# A minibinder for methionine sulfoxide reductase MsrA

The target is peptide methionine sulfoxide reductase MsrA from Bacillota.

Target sequence: MKKETIYLAGGCFWGTEKYMQGVDGVLETRVGYALGEKPLWNPPLKESVTYEEVCNHSGHAEAVEVVFDAEKISLTEILREYCYTIDPTSLGRQGMDIGIQYRTGIYSLTEKQRQTAQAFLDTLQKDYKQPIMIENLPLRQFIQAETYHQKYLEKNPNGYCHINFEKIAAQKAAKAEKQD

Starting binder sequence: QSRSQKRIYRRLSALYDYLLYLRYERQQQRAAAEEAGDEERAERYDRIERRLEREIRATRQRMDELAQ

This is the structural model for those sequences.
């Protein structure tokens, strides 16, 4: 087993966490607030932030820490699964959730991960006429969200979720048929 | 006066500022691509800048509507 960690922002982190927990090879998740490293726009770092502060423009994105077994699933495959849960061309919203905290992003711990993510995004762009707007940045900060938010949809199956699992399953089934 | 409207306005204002920084970044990247003679990259950044300009205008319009 070879543990690897990546941070993924895809709108409301309740749904993103629930989806990633179901991906074979994912070992652990936790939800939190992430900042990527941008040379020209770096909001002040805080020792901690709350959900309310993030909603009031701390600059953080809602994100999921995903720990996976790199011998079972590649980072590229993790990113492919993640992209089923979002509109990759959206700016500052996913579904009914509007705000910079709902922006999309891939935040890496190593330059190798960032380069793998960039190659993935370059290939994905071929499927879209509009530019993909997913951030691809080194992780600057990740603050674990309040305990209430952890595994929220596992604890509250009827809770709000912006992700359409049935649609994703259909998309994946269609892709499998094309390979035949 | 509405707390909900003030919260929405603040979210849009933060998004507006973020979009301005994204446009600035793409402008810098396009200039660098042009200096390097990389026309394909320069055109890609230009398309992103044009989209960002539309999003900036749309976000500003929504903010103006809430400020009334």
């Amino acid at each position: 087993m070879k543990k690897e960690t990546i941070y993924l922002a895809g709108g409301c982190f309740w749904g993103t966490e629930k989806y990633m927990q179901g991906v074979d090879g994912v070992l652990e998740t936790r939800v939190g607030y992430a900042l990527g490293e941008k040379p020209l726009w770096n909001p002040p770092l805080k020792e901690s932030v709350t959900y309310e502060e993030v909603c009031n423009h701390s600059g953080h994105a809602e994100a999921v820490e995903v720990v996976f077994d790199a011998e079972k699933i590649s980072l590229t495959e993790i990113l492919r699964e993640y992209c089923y849960t979002i509109d990759p061309t959206s700016l500052g919203r996913q579904g009914m959730d509007i705000g910079i905290q709902y922006r999309t992003g891939i935040y890496s711990l190593t330059e190798k991960q960032r380069q793998t993510a960039q190659a993935f995004l370059d290939t994905l762009q071929k499927d879209y006429k509009q530019p993909i707007m997913i951030e691809n940045l080194p992780l600057r900060q990740f603050i674990q969200a309040e305990t209430y938010h952890q595994k929220y949809l596992e604890k509250n199956p009827n809770g709000y979720c912006h992700i359409n699992f049935e649609k994703i399953a259909a998309q994946k089934a269609a892709k499998a048929e094309k390979q035949d | 006066q509405s707390r909900s409207q003030k919260r929405i306005y603040r979210r849009l204002s933060a998004l507006y500022d973020y979009l301005l920084y994204l446009r600035y970044e793409r402008q810098q990247q396009r200039a660098a691509a042009e200096e390097a003679g990389d026309e394909e990259r320069a055109e890609r950044y230009d398309r992103i800048e044009r989209r960002l300009e539309r999003e900036i205008r749309a976000t500003r319009q929504r903010m103006d509507e809430l400020a009334q």

All structures and binding effects described here come from computed models of the complex, not from measurements.

## The target's Pro131 and Ile100 surfaces

Step 1. What happens when binder Arg47, in helix 2, is changed to Trp?

Result: The mutation is predicted to be strongly beneficial. Arg47 has no lasting partner, whereas Trp lies against the target's Gln125, Gln130 and Pro131. Its broad ring probably covers surface that the flexible, charged Arg leaves exposed. Binder Leu52 also reaches target Met133, while binder Arg10 loses a hydrogen bond to target Asn56. This variant becomes the parent sequence, on which further mutations are made.

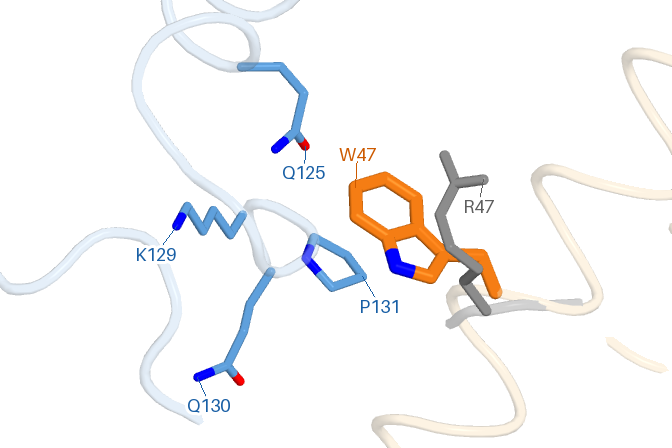
Arg47 to Trp beside target Gln125, Gln130 and Pro131, with the old side chain gray, the new one orange and target residues blue. The close-ups each come from a single predicted structure, whose polar contacts are dashed; the text goes by what most predictions agree on, which may be fewer bonds.

Step 2. How does the binder respond to Arg11 to Gln together with Tyr18 to Arg, both in helix 1?

Result: The pair is predicted to be strongly deleterious and is dropped. In the parent sequence, Arg11 hydrogen-bonds to the backbone of target Ile98, while Tyr18 rests on target Ile100 and Arg103 and hydrogen-bonds to Glu135. The variant cannot be placed reliably on the target. Replacing a ring with a positive charge near Arg103 may be responsible, but the two mutations cannot be separated.

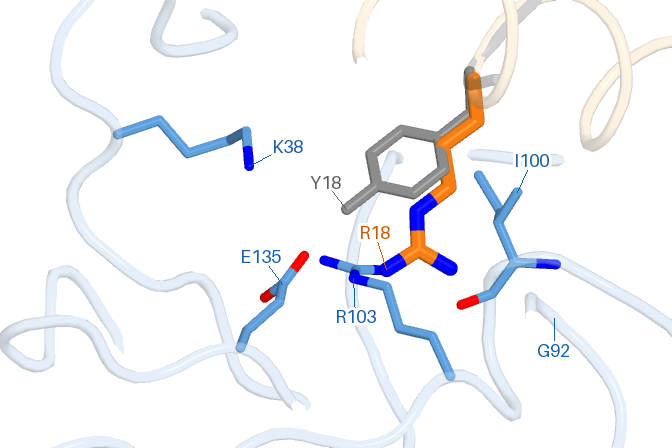
Tyr18 to Arg, laid onto the parent's pose, near target Ile100, Arg103 and Glu135.

Step 3. What does Arg51 to His do in helix 2?

Result: The predicted effect is neutral, so Arg stays. Both side chains hydrogen-bond to target Gln130 and the Thr89 backbone, and both touch Pro131. His gives up target Leu91 but lies against Gln130 and Met133, apparently an even exchange.

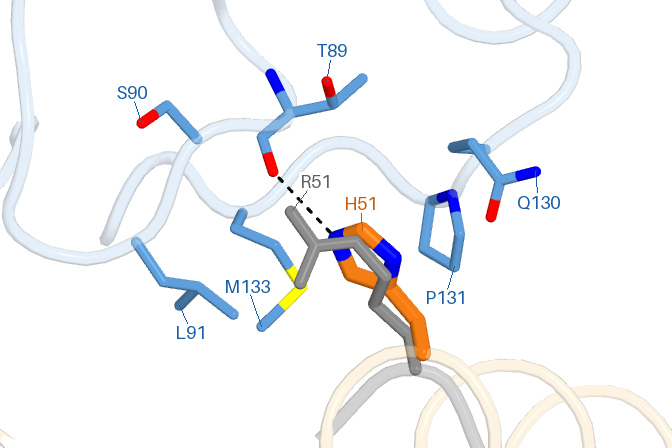
Arg51 to His among target Thr89, Leu91, Gln130, Pro131 and Met133.

Step 4. Does shortening Ile48 to Val in helix 2 matter?

Result: This mutation is predicted to be neutral and is not kept. Val meets target Pro131 and Met133 just as Ile does, suggesting that the smaller branched side chain covers this nonpolar patch adequately.

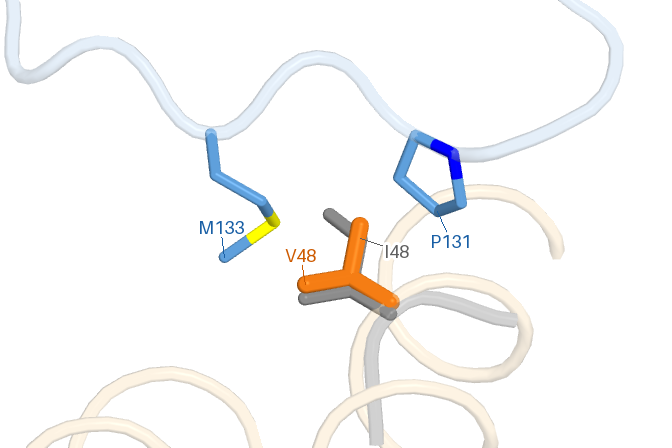
Ile48 to Val next to target Pro131 and Met133.

Step 5. What follows from Leu15 to Arg in helix 1?

Result: A strongly deleterious effect is predicted, and Leu is retained. Leu15 sits against target Ile100. Arg abandons that contact to lie along target Leu91 and hydrogen-bond to its backbone. The new bond probably cannot repay the loss of hydrophobic packing and the cost of placing a charge among nonpolar groups.

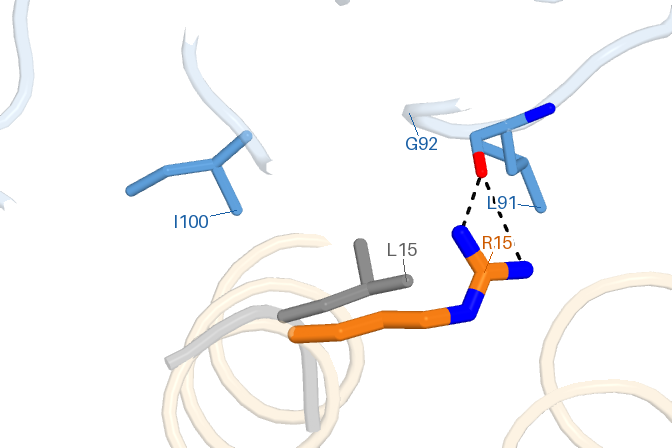
Leu15 to Arg near target Leu91, Gly92 and Ile100.

## The target loops at Pro39, His57 and Arg93

Step 6. How does Glu25 to Leu, in helix 1, affect the design?

Result: It is predicted to be beneficial and enters the parent sequence. Glu25 forms a salt bridge with target Lys38 and touches Leu40; Leu instead nestles against target Pro39 and Leu40. Binder Tyr21 gains a hydrogen bond to the Pro39 backbone and binder Ala14 meets target Ile100, although a few nonpolar contacts disappear elsewhere. Water competes with exposed salt bridges, which may explain why this loop is better served by a hydrophobic partner.

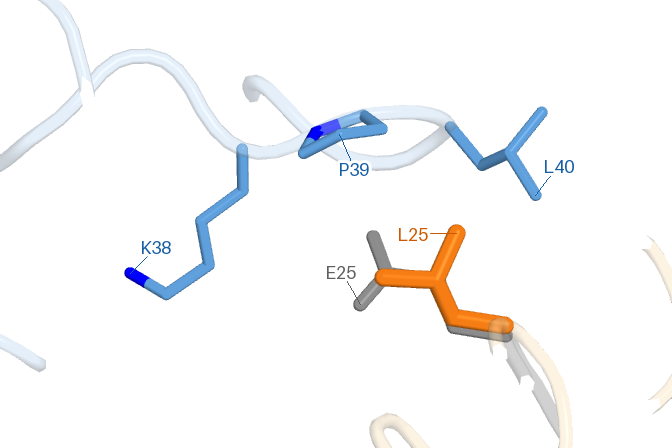
Glu25 to Leu beside target Lys38, Pro39 and Leu40.

Step 7. What is the effect of enlarging Ala14 to Ile in helix 1?

Result: The change is predicted to be deleterious, so Ala remains. Ile touches the same target residues, His57 and Ile100, but binder Arg10 loses its backbone hydrogen bond with His57. The extra bulk finds no new partner and may crowd a spot where the helix lies close to the target.

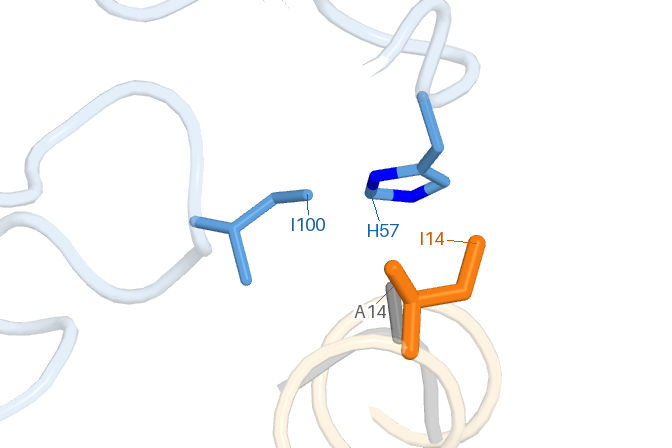
Ala14 to Ile against target His57 and Ile100.

Step 8. What comes of reversing a charge in helix 2 with Arg62 to Glu?

Result: The reversal is predicted to be neutral and is left out. Arg62 lies near the similarly charged Arg93 of the target, and Glu turns that pairing into a salt bridge. Attractive as this looks, screening by water may make both the repulsion and the attraction weak.

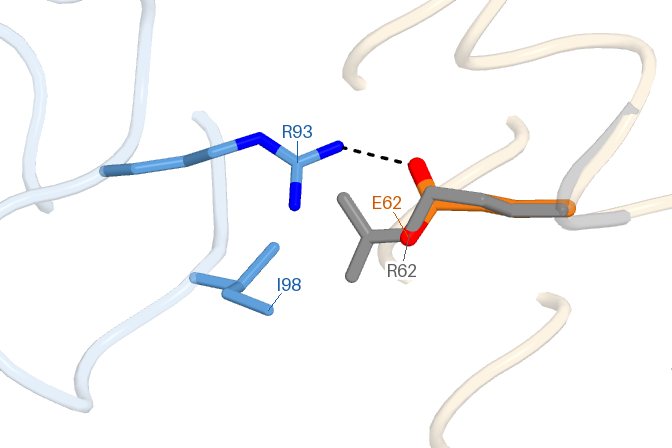
Arg62 to Glu near target Arg93 and Ile98.

Step 9. How do Arg10 to Leu and Leu25 to Glu act together in helix 1?

Result: Their combined effect is predicted to be deleterious, and neither is adopted. Leu10 only grazes target His57, without the backbone hydrogen bond seen with Arg10. Glu25 recovers the salt bridge to target Lys38 but gives up Pro39 and Leu40, and binder Tyr21 loses its bond to Pro39. Undoing step 6 could account for the decline, so the part played by Leu10 is unknown.

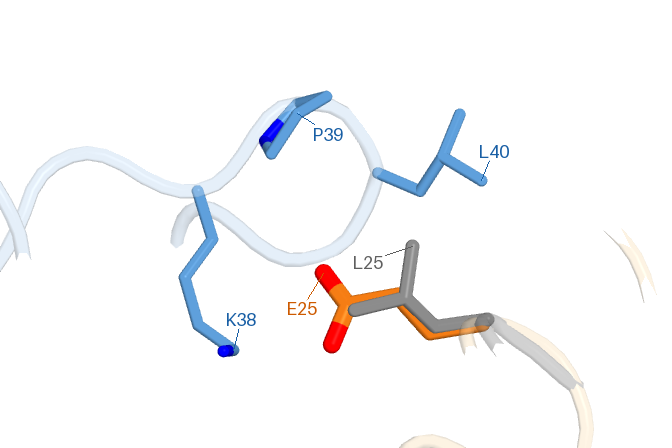
Leu25 to Glu beside target Lys38, Pro39 and Leu40.

## Around the target's Leu91 and Met133

Step 10. What happens with Leu19 to Ile in helix 1 plus Arg51 to His in helix 2?

Result: The combination is predicted to be beneficial, and both mutations join the parent sequence. Ile19 contacts target Leu91, as Leu did. His51 stays against target Gln130, Pro131 and Met133 but lacks Arg's hydrogen bonds to Thr89 and Gln130. These contacts do not explain the gain. His51 alone was neutral in step 3, which hints at a role for Ile19, though the parent sequence was different then.

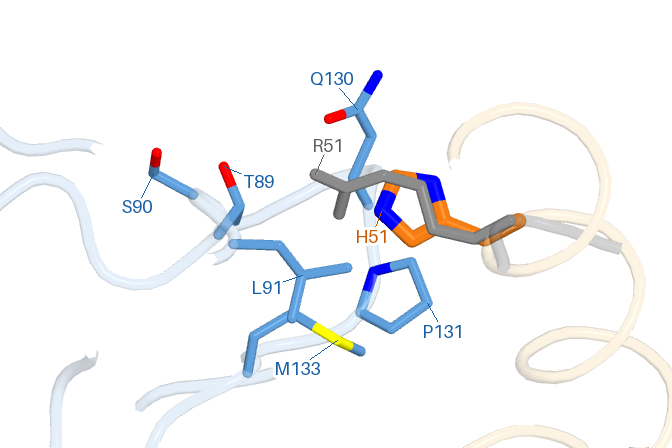
Arg51 to His near target Thr89, Gln130, Pro131 and Met133.

Step 11. What does Tyr18 to Trp do in helix 1?

Result: The prediction is neutral, and Tyr is kept. Trp preserves the contacts with target Ile100 and Arg103 and adds Leu91, but makes no hydrogen bond to Glu135. Binder Tyr21 meanwhile exchanges target Trp41 for Leu40. The bond to Glu135 seems dispensable when a large aromatic ring fills the site.

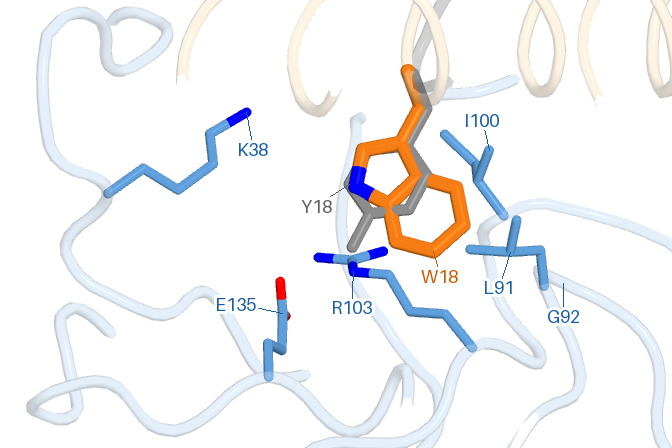
Tyr18 to Trp among target Leu91, Ile100, Arg103 and Glu135.

Step 12. How does the design fare with Ala14 to Ile in helix 1 and Ala58 to Arg in helix 2?

Result: This pair is predicted to be deleterious and is set aside. Ile14 again meets target His57 and Ile100, and binder Tyr21 loses touch with target Trp41. Position 58 has no steady partner as either Ala or Arg. Since Ile14 was deleterious alone in step 7, it is the likelier cause.

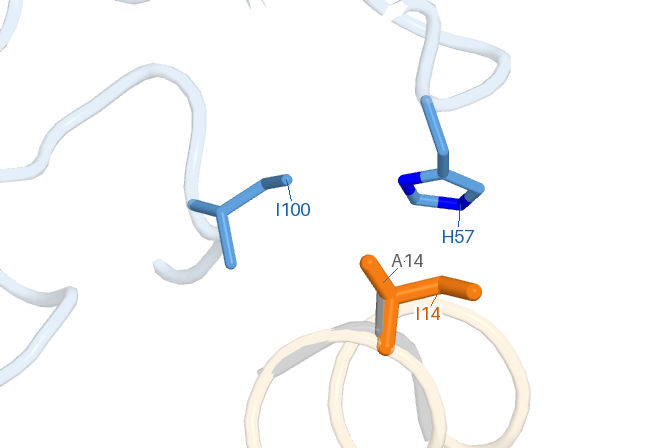
Ala14 to Ile against target His57 and Ile100.

Step 13. What changes when helix 2 is mutated back from His51 to Arg?

Result: The reversion is predicted to be neutral, and His stays. Arg regains the hydrogen bond to the target's Thr89 backbone and keeps Pro131 and Met133, but no longer lies against Gln130. With Ile19 present either residue serves, so the gain in step 10 probably comes mainly from Ile19, perhaps through a subtly better fit to target Leu91.

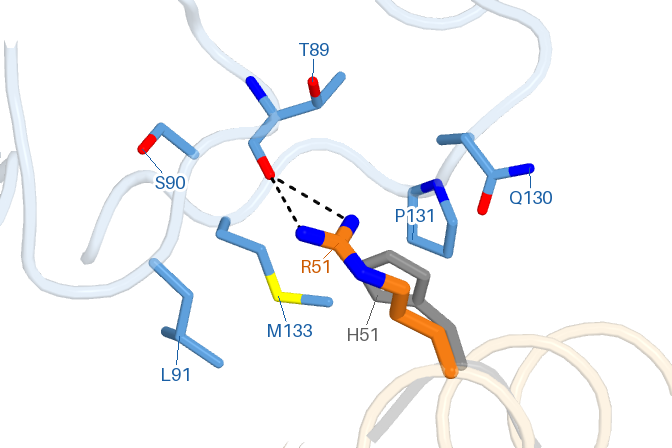
His51 to Arg near target Thr89, Gln130, Pro131 and Met133.

Step 14. How does Ile48 to Val behave in the present parent sequence?

Result: Once more the mutation is predicted to be neutral, and it is not taken up. Both side chains now touch only target Pro131, and the extra carbon of Ile seems to add little.

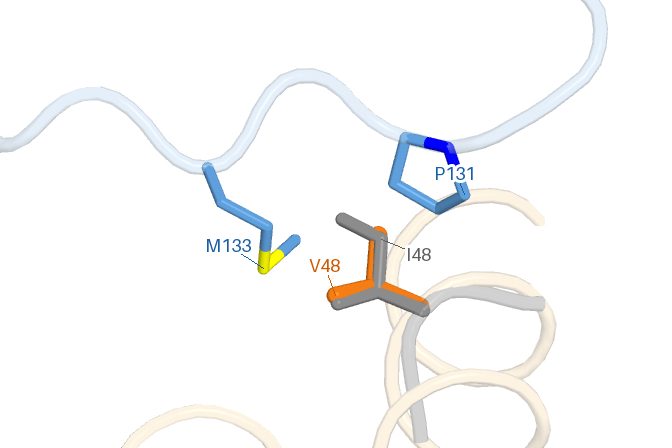
Ile48 to Val next to target Pro131 and Met133.

## The interface margins and the target's Ile98 loop

Step 15. Does Ile8 to Met, early in helix 1, make a difference?

Result: Its effect is predicted to be neutral, leaving the parent sequence unchanged. Neither side chain makes steady contact with the target, which probably explains the indifference.

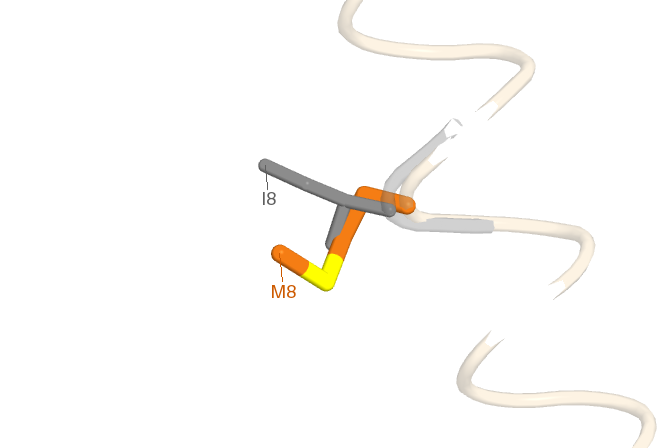
Ile8 to Met, with no target residue close enough to be drawn.

Step 16. What do Ile48 to Val and Ala58 to Arg do together in helix 2?

Result: They are predicted to be neutral, and neither is carried forward. Val48 keeps Ile's contact with target Pro131, and Arg58, like Ala, finds no lasting partner. As Val48 is neutral alone, Arg58 appears harmless, which supports attributing the loss in step 12 to Ile14.

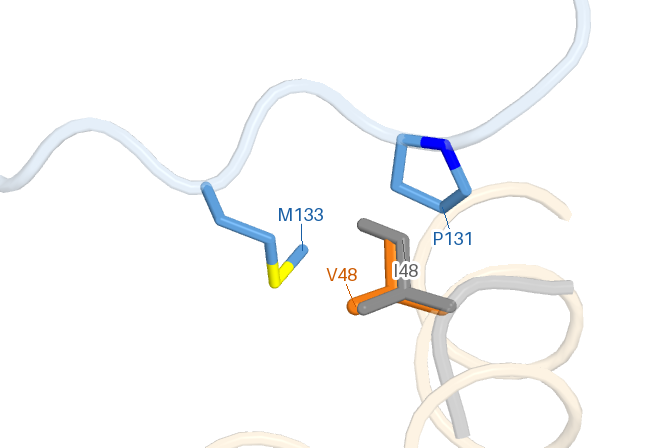
Ile48 to Val beside target Pro131 and Met133.

Step 17. What is the consequence of Arg11 to Leu in helix 1?

Result: A neutral effect is predicted, and Arg is retained. Leu trades the hydrogen bond to the target's Ile98 backbone for close contact with His57, Ile98 and Gly99. Arg is evidently replaceable here, which casts more suspicion on Arg18 in step 2, although Gln11 is never tested alone.

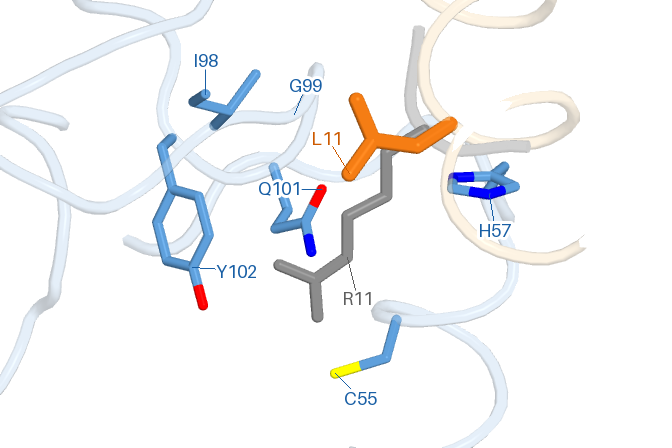
Arg11 to Leu near target His57, Ile98 and Gly99.

## The whole interface

The best design is the one from step 10, carrying Leu19 to Ile, Glu25 to Leu, Arg47 to Trp and Arg51 to His. Its interface is modelled with confidence, and it is predicted to bind far better than the starting binder.

Final binder sequence: QSRSQKRIYRRLSALYDYILYLRYLRQQQRAAAEEAGDEERAERYDWIERHLEREIRATRQRMDELAQ

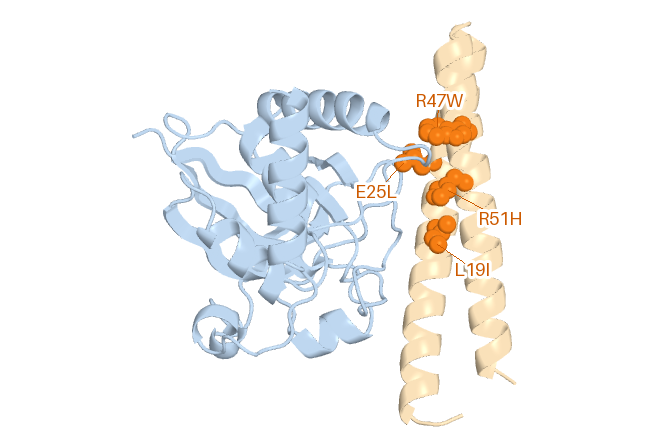
The final complex, with the target pale blue, the binder pale orange and the side chains that differ from the start shown as orange spheres.

The predictions favor a binder that covers the target's loops with well-fitted nonpolar and aromatic side chains. On helix 2, the largest gain comes from Trp47 over target Gln125, Gln130 and Pro131, with Ile or Val at binder position 48 and His or Arg at 51 beside it. On helix 1, the models favor a small Ala14 against target His57 and Ile100, Leu15 on Ile100, and Tyr or Trp at 18 over Ile100 and Arg103. Binder Leu25 suits the target's Pro39 loop, and Ile19 is probably preferable to Leu against target Leu91. Binder Tyr21 and Tyr24 also cover the Pro39 loop, but are never varied.

The predictions argue against Arg at binder position 15, the bulk of Ile at 14, Glu at 25, and Gln11 combined with Arg18. They show little to gain from the substitutions tried at binder positions 8, 58 and 62, even when one creates a salt bridge.